Scientist: A phenylalanine on one of the target's loops sits among tyrosines, beside an arginine. The target is LRP5_6 from Mytilus, possibly a single domain of it.

Target sequence: MEFDIDTGNVTVLLEQSENVYAMDYDYKNRFIYFPRYNTHDIVRFAYPSKNTTLQTVIQSLSGPTGIAVDPTNGHIYWTDYNTNRLSRCNLDGNNVNVLSSLNSPLVIRLDLTNRWIYIVERFLGILKSRFDVAKQQNIVNSTSAPVDSMDIDTNEHRLYWINGEGDITSSKDDGSDVKTIHSTNVTAYYYAIGVVGSYIYYGNAYNQLLMVSKTPGSAQTVLYNDTSRIYSIFVLNSPGMSITIFSMFDDNLRRKLKRFFTISY

Starting nanobody: QVQLVESGGGLVQAGGSLRLSCTASGRTGDIDQSAWFRQAPGKEREFLATVKWQGGTTYYMDSVKGRFTISRDKGKNTVYLQMDSLKPEDTAVYYCTAFTDLPYLTRYWGQGTQVTVSS

Co-folded model of the target and the binder:
């Protein structure tokens, strides 16, 4: 599904039989990549395109959760929640390497400009690493309220994350200058957060896409009410438009609701 | 709902050993992962170790690796922390936690058990 921030229009790009917890975009080759936790693979499809045929990139994984694409060096990085691994391969799935052991990893993001990896480790918080994993440090602690999801604004050099108590927090990309932006006061698992421009976008436990200003104390706005949870947010940084791609699928519920969404180009 | 109860804490001499237990009750079939945390007086709660109930995959913090061992007994719905070579710095309240699997990742906390290591 694609949500146009400027118009509020929703376009269904692809339907899946399972929840999609992450996705990323290869802007050079024009592929969307995503892991399938219960199918144990990573797949891709062409975007933008009317042909949404899935291509298997790598299979026989355990619990792939996070994915990130480095188109410049031709790599994909993924986390496996079940095996506690960070791994890398080529864009075609060849040359698989296990890079490090992690603590229940859920989310991965790349700063392609400054060449940093950021990973949410469920019980530790946010890990900052070089792409070769030679320099790793924990920059955000997750003690009693785990960090659920995270995104980075590379232009600001700032991280934004949401925890299990619904606190949206930001810091510099070294973990300093911590600021509380927003509090939902709802204990839940918050699957997805995305940042672009002056705004933060997140999904909640009530099947809503929400927007809040990066300015602390701002009120939230409901942008979209879905029939199921929003499990991932990808923000496409295009001039004049941001496109947020959400994976929304509960297999039994979505089969009843699939009948009339159309991809418009 | 899941309830977690820690036991096995107490007073021990430096260099000694303790085994903590965390017994789960209620809807225990949904548990995917368990972990141990501790909180020393005046400090923040810190993560120590985790175990996946399926497959038994573990992770340890460097501060306890080689001294502490996490394990589980699915038949007893119990997670253990075997603590060897105890130091006065290990003095804390020890907490058990458990999580369900994706998509929900629901978290449960125990009430804690005191461990005191005397010199």
């Amino acid at each position: 599904m694609e949500f146009d921030i400027d118009t509020g229009n929703v376009t269904v790009l692809l339907e899946q039989s399972e929840n999609v917890y992450a996705m990323d975009y290869d802007y050079k080759n024009r592929f969307i990549y995503f892991p399938r936790y219960n199918t144990h693979d990573i797949v891709r499809f062409a975007y933008p395109s009317k042909n949404t045929t899935l291509q298997t990139v790598i299979q026989s994984l355990s619990g792939p959760t996070g994915i990130a694409v480095d188109p410049t060096n031709g790599h994909i990085y993924w986390t496996d929640y079940n095996t506690n691994r960070l791994s890398r391969c080529n864009l075609d799935g060849n040359n698989v390497n296990v890079l490090s052991s992690l603590n229940s990893p859920l989310v991965i993001r790349l700063d392609l400009t400054n060449r940093w990896i950021y990973i949410v480790e469920r019980f530790l918080g946010i890990l900052k690493s070089r792409f070769d994993v030679a320099k790793q440090q924990n920059i955000v602690n997750s003690t009693s309220a785990p960090v659920d999801s995270m995104d980075i604004d590379t232009n600001e050099h700032r991280l934004y994350w949401i925890n299990g108590e619904g606190d949206i927090t930001s810091s510099k990309d070294d973990g300093s200058d911590v600021k509380t932006i927003h509090s939902t006061n709802v204990t839940a698992y918050y699957y997805a957060i995305g940042v672009v421009g002056s705004y933060i976008y997140y999904g909640n436990a009530y099947n809503q896409l929400l927007m809040v200003s990066k300015t602390p104390g701002s009120a939230q706005t409901v942008l979209y009410n879905d029939t199921s949870r929003i499990y991932s947010i990808f923000v496409l940084n295009s001039p004049g438009m941001s496109i947020t791609i959400f994976s929304m699928f509960d297999d039994n519920l979505r089969r009843k609701l699939k009948r009339f969404f159309t991809i418009s180009y | 709902q899941v309830q977690l109860v820690e036991s096995g804490g107490g007073l021990v001499q430096a260099g000694g050993s303790l085994r903590l237990s965390c017994t789960a009750s209620g809807r225990t079939g949904d548990i995917d992962q368990s972990a141990w945390f501790r909180q020393a007086p005046g400090k923040e709660r810190e993560f120590l170790a985790t175990v996946k109930w399926q497959g038994g995959t573990t992770y340890y913090m460097d501060s306890v690796k080689g001294r502490f061992t996490i394990s589980r007994d699915k038949g007893k719905n119990t997670v253990y922390l075997q603590m060897d070579s105890l130091k006065p710095e290990d003095t804390a309240v020890y907490y058990c936690t458990a999580f369900t699997d994706l998509p929900y990742l629901t978290r449960y906390w125990g009430q804690g058990t005191q461990v005191t290591v005397s010199s």

Colleague: That is target F123, which in the starting model meets binder Q33, A35, F37, F47, T50 and F99. Numbering runs sequentially along each chain, with no antibody scheme. All structures and binding effects here are computed, not measured.

Scientist: What happens with L102→I, P103→G, L105→F and R107→D, all in CDR3?

Colleague: Together they give a predicted loss. The binder shifts, and D107 forms a salt bridge with target R122, but A35 and F37 leave target F123, and position 105 loses target Y81 and Y189. No single substitution can be blamed.

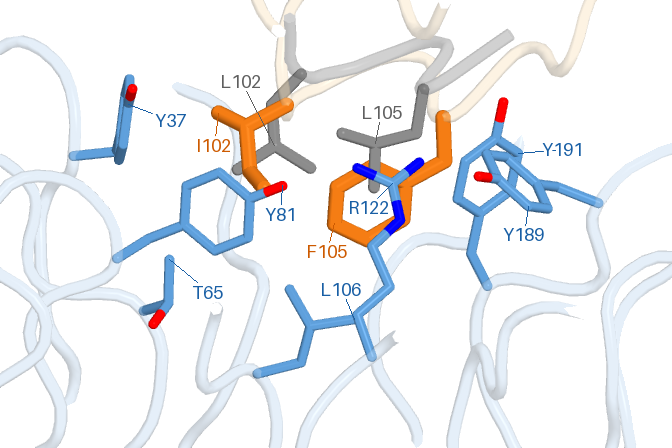
L105→F and L102→I near target Y37, Y81 and R122, with old side chains gray, new ones orange and target residues blue. These views use one predicted model apiece and draw its polar contacts as dashes; the text counts only contacts that most of the models share.

Scientist: And D101→Y alone, in the same loop?

Colleague: It is predicted to destabilize the complex greatly. The aspartate hydrogen-bonds to target Y37, whereas the tyrosine finds no lasting partner, which may explain the cost.

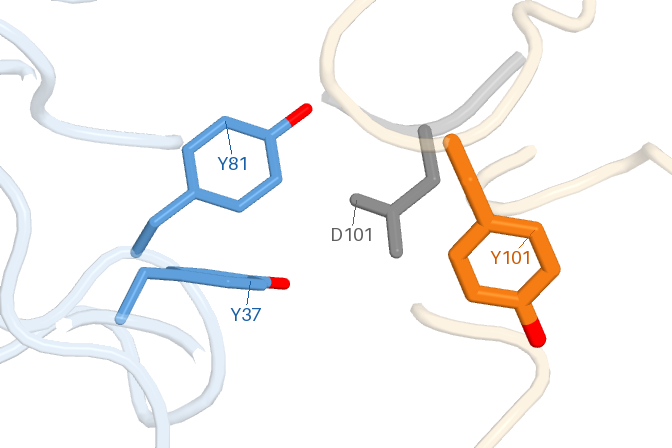
D101→Y with target Y37 and Y81.

Scientist: What about its neighbor, L102→M?

Colleague: Predicted affinity decreases sharply. Both side chains lie against target Y21 and Y37, so the local contacts don't explain it. Elsewhere, binder T57, Y59 and L105 lose contacts.

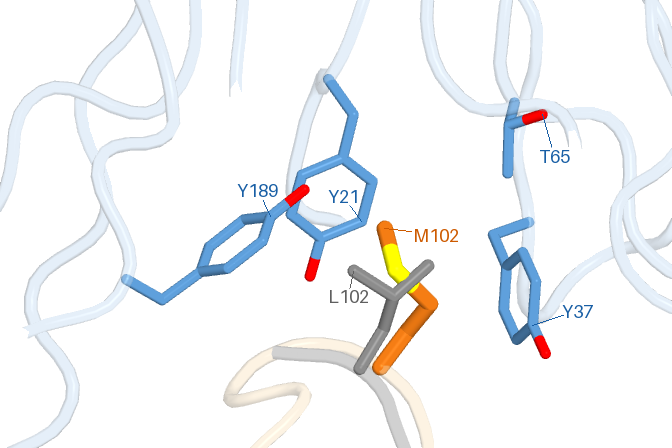
L102→M with target Y21 and Y37.

Scientist: How does P103→G do by itself?

Colleague: It is expected to help. Proline contacts target Y21, Y191 and Y231, while glycine only grazes target R122. However, the binder repositions: framework F37 reaches target P146, and R45 bonds to target E165 and the S144 backbone. A more flexible loop may permit that arrangement. This variant becomes the incumbent.

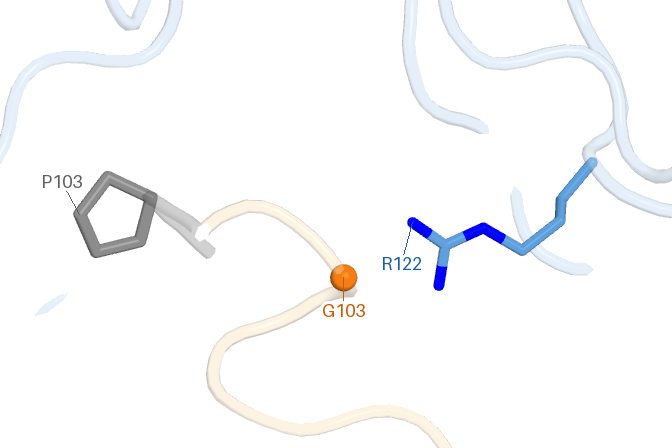
P103→G near target R122, with the old binder overlaid on the new pose.

Scientist: Suppose it takes G103→P, Y104→D, T106→I and R107→K in CDR3.

Colleague: That set is expected to hurt. D104 pairs with target R229 but gives up the aromatic contact with target Y21 and Y231. K107 lacks the arginine's salt bridge to target D148, and backbone hydrogen bonds from binder L102 and L105 disappear.

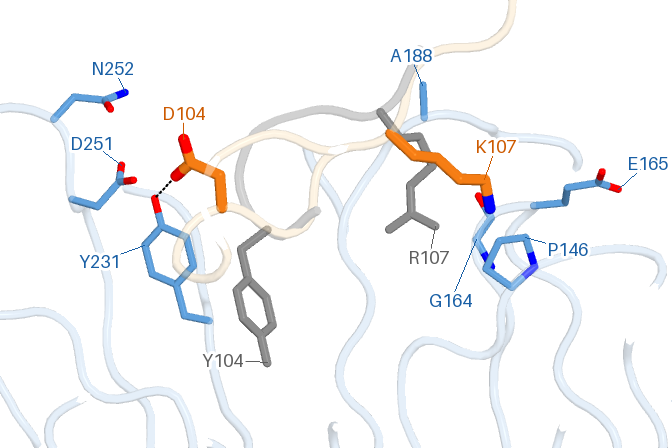
Y104→D and R107→K with target P146, G164 and Y231.

Scientist: What of K52→E and Q54→L in CDR2, with L102→V and L105→R in CDR3?

Colleague: They are predicted to be very damaging. The variant cannot be placed reliably, so its contacts are unknown. In the incumbent, K52 hydrogen-bonds to target N84 and the Y81 backbone. Glutamate cannot donate such bonds, which is one possible cause.

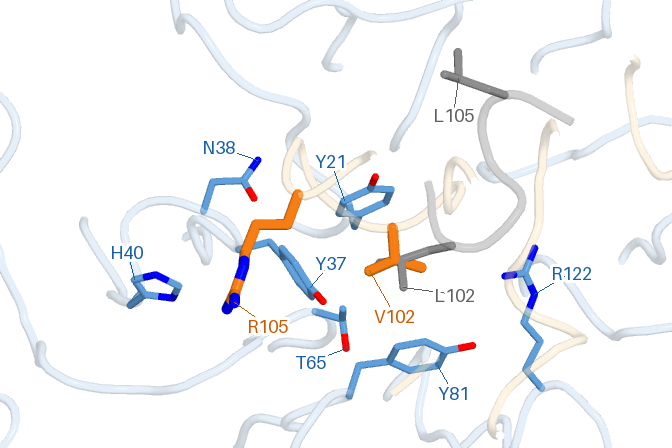
L102→V and L105→R with target Y21, Y37 and R122.

Scientist: How does D101→Y behave now that position 103 is glycine?

Colleague: It is a large predicted loss. The aspartate only brushes target Y21, and the tyrosine settles against target Y21 and Y37. But binder L102 loses target Y37, Y81 and R122, suggesting that the ring displaces its neighbor.

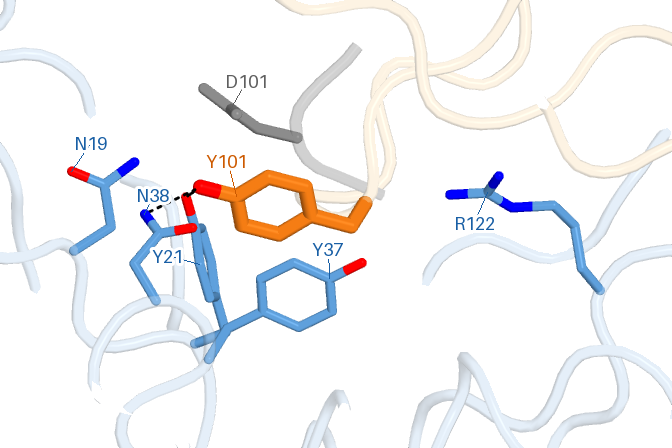
D101→Y with target Y21 and Y37, the old binder overlaid on the new pose.

Scientist: Consider T50→S in CDR2 with F99→H, L102→R and L105→F in CDR3.

Colleague: Predicted affinity decreases. S50 and H99 still touch target F123, but R102 abandons the target tyrosines that suited the nonpolar leucine. The binder also moves, breaking R45's bonds to target S144 and E165.

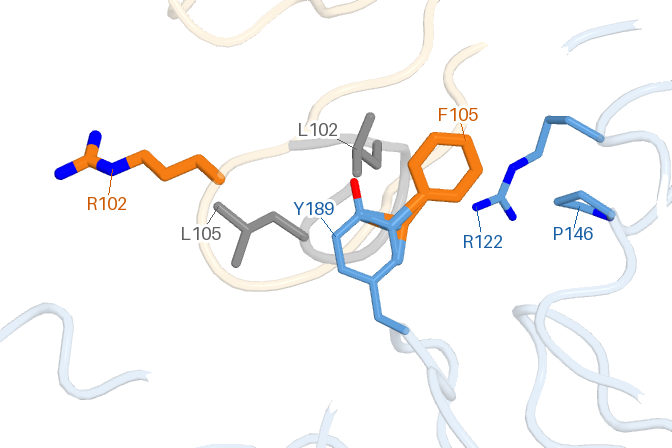
L102→R and L105→F near target R122 and Y189, the old binder overlaid on the new pose.

Scientist: And F99→G, D101→T, Y104→W and L105→I, all within CDR3?

Colleague: The combination is predicted to destabilize the complex. Glycine forfeits F99's contacts with target R122, F123 and P146. In a shifted pose, W104 takes over those partners, leaving target Y21 and Y231, and binder R107 loses its salt bridge. Moving the aromatic contact apparently doesn't compensate.

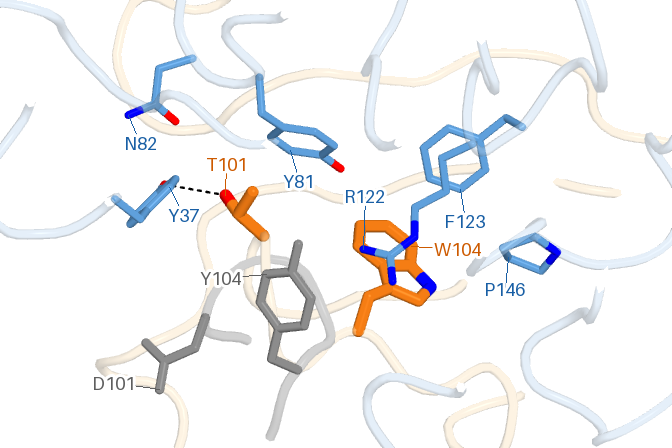
Y104→W and D101→T with target Y37, R122 and F123, the old binder overlaid on the new pose.

Scientist: What follows from Q33→G in CDR1, Q54→Y in CDR2, and F99→L and Y104→G in CDR3?

Colleague: A large predicted loss. Y54 gains contact with target N82, but G33 cannot replace glutamine's hydrogen bonds to target Y81 and S104. L99 keeps only target F123, G104 has no ring to offer, and R45's bonds break as the binder moves. Losing so much side chain probably matters.

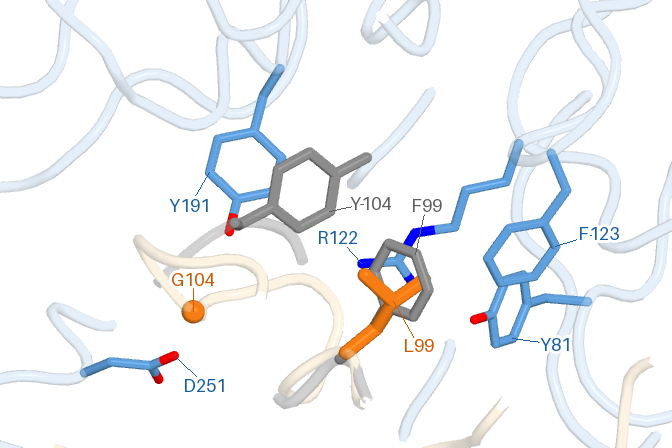
Y104→G and F99→L with target F123 and Y191, the old binder overlaid on the new pose.

Scientist: How about D32→I and Q33→E in CDR1, with D101→Y and R107→D in CDR3?

Colleague: These are predicted to stabilize the complex greatly. The pose changes, and I32 rests against target Y37 and Y81, where aspartate had no lasting contact. E33 keeps the hydrogen bonds to target Y81 and S104, and Y101 meets target Y37 and N38. D107 trades target D148 for a salt bridge with R122, although D148's negative charge stays close. Since D101→Y alone is expected to hurt, context seems to matter, and no substitution earns individual credit. All four carry forward in the new incumbent.

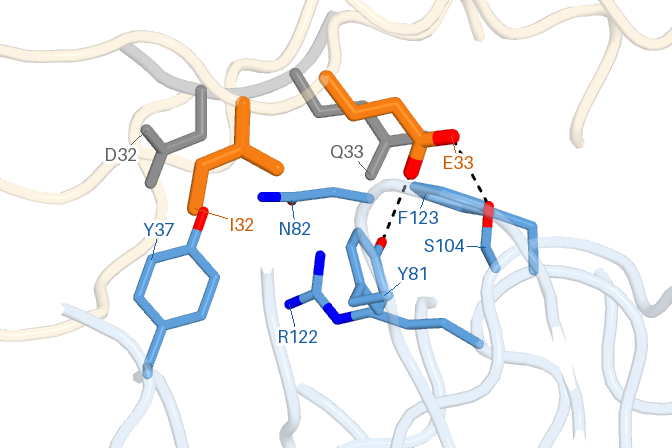
Q33→E and D32→I with target Y37, Y81, S104 and F123.

Scientist: What does I32→Y do in that CDR1?

Colleague: Predicted affinity falls steeply. Tyrosine keeps target Y81 but loses Y37. The compact, branched isoleucine may fit between those rings better.

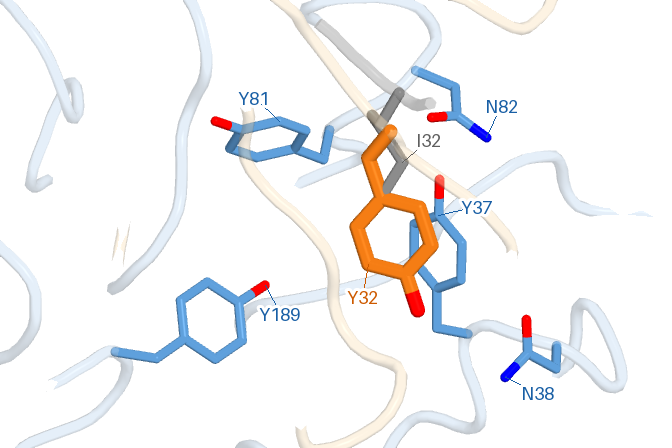
I32→Y with target Y37 and Y81.

Scientist: And I32→M, E33→K, K52→S and G103→H, across all three CDRs?

Colleague: They are expected to hurt badly. M32 keeps target Y37 but not Y81. K33 takes over the hydrogen bonds K52 made, while the short S52 turns to target N82, and H103 reaches target Y231 and F249. Meanwhile, position 33 and A35 lose target F123, and R45 loses its salt bridge.

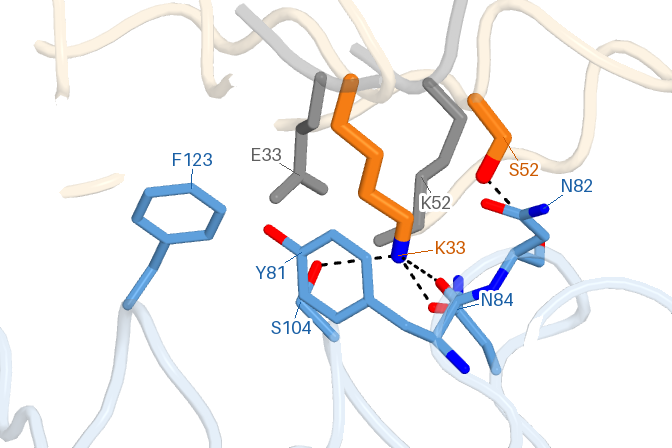
E33→K and K52→S with target Y81, N82, N84 and S104.

Scientist: What about A35→E, at the end of CDR1?

Colleague: It is predicted to be highly damaging. Glutamate keeps alanine's contact with target F123 and adds a salt bridge to target R122, but binder F47 loses target L124. Burying a larger, charged group beside the phenylalanine may cost more than the bridge returns.

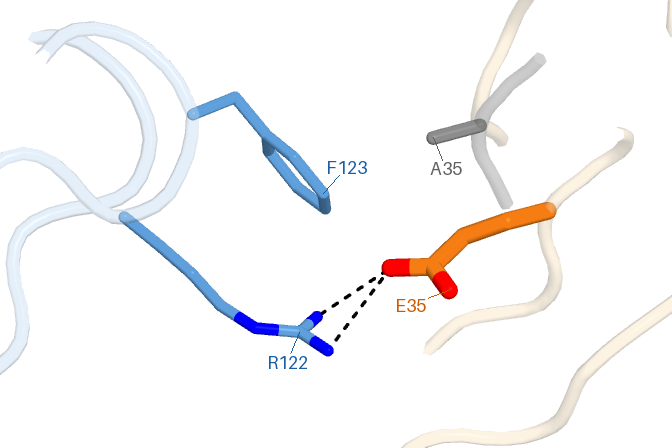
A35→E with target R122 and F123.

Scientist: And G103→F in CDR3?

Colleague: That is a predicted loss. Glycine's backbone hydrogen bond to target N19 goes, as does R45's to target S144, and the ring merely skims target Y21. Again, the loop seems to favor glycine's flexibility.

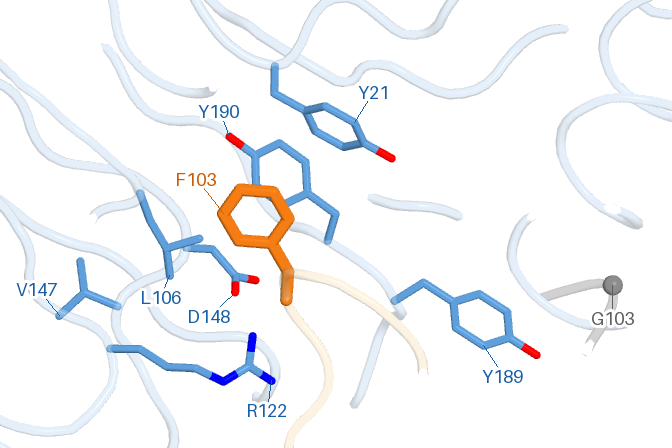
G103→F near target Y21, the old binder overlaid on the new pose.

Scientist: How do E33→D in CDR1 and Y101→W, T106→D and D107→N in CDR3 fare?

Colleague: They are predicted to be tolerated, with essentially no change. D33 keeps its bond to target Y81 but not S104, and N107 replaces the salt bridge to target R122 with a hydrogen bond. W101 adds target Y21, and D106 pairs with target R229. Gains and losses may cancel, and the incumbent stays.

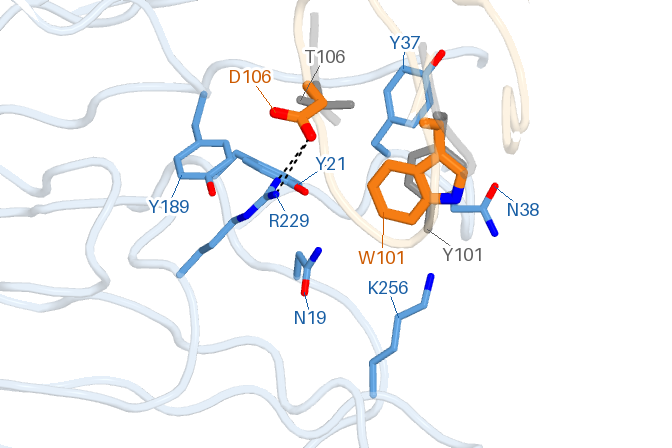
Y101→W and T106→D with target Y21, Y37 and R229.

Scientist: What about T50→I in CDR2?

Colleague: Predicted affinity decreases. Either residue touches target F123, but binder K52 no longer lies against target Y81. The extra bulk may disturb it, though the contacts give little to go on.

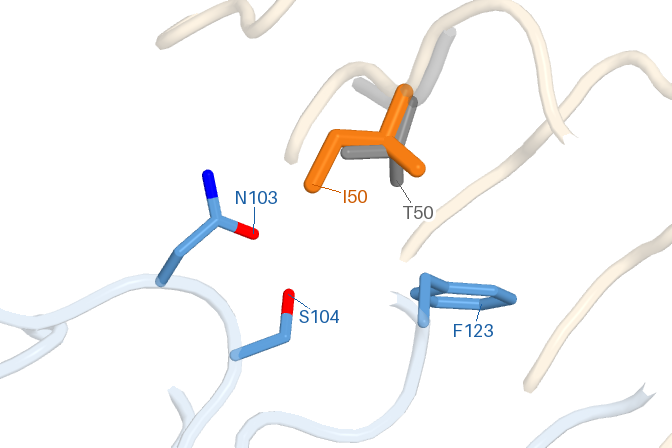
T50→I with target N103, S104 and F123.

Scientist: Which design comes out best overall?

Colleague: The one carrying D32→I, Q33→E, D101→Y, P103→G and R107→D. Its interface is confidently modelled, and its predicted binding is far stronger than the starting nanobody's.

Final sequence: QVQLVESGGGLVQAGGSLRLSCTASGRTGDIIESAWFRQAPGKEREFLATVKWQGGTTYYMDSVKGRFTISRDKGKNTVYLQMDSLKPEDTAVYYCTAFTYLGYLTDYWGQGTQVTVSS

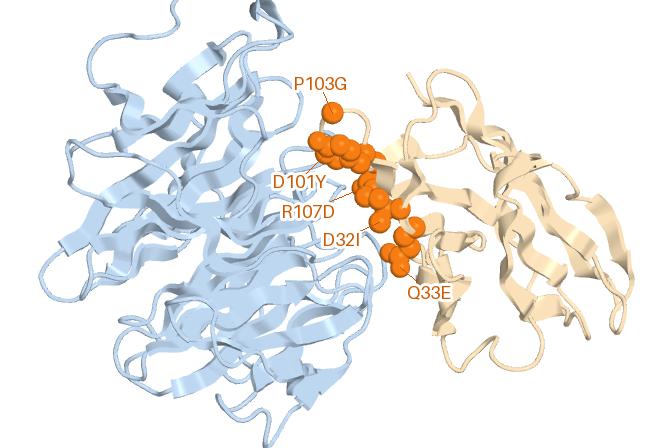
The whole final complex, with the target pale blue, the binder pale orange and changed side chains as orange spheres.

Scientist: So what does this target want from a binder?

Colleague: The predictions favor enclosing target F123 with small residues at binder positions 35 and 50 and aromatic framework residues at 37 and 47. Around target Y37 and Y81, they favor isoleucine at 32, a hydrogen-bond acceptor at 33 and lysine at 52. In CDR3, they favor glycine at 103. The best design also has aromatics at 99 and 104, a polar residue at 107 facing target R122, and framework R45 paired with target E165, though no variant isolates these. An aromatic at 101 is favored only alongside other changes. The substitutions to avoid are a ring at 32, a bulky charge at 35, isoleucine at 50, methionine at 102 in the starting loop, and proline or phenylalanine at 103.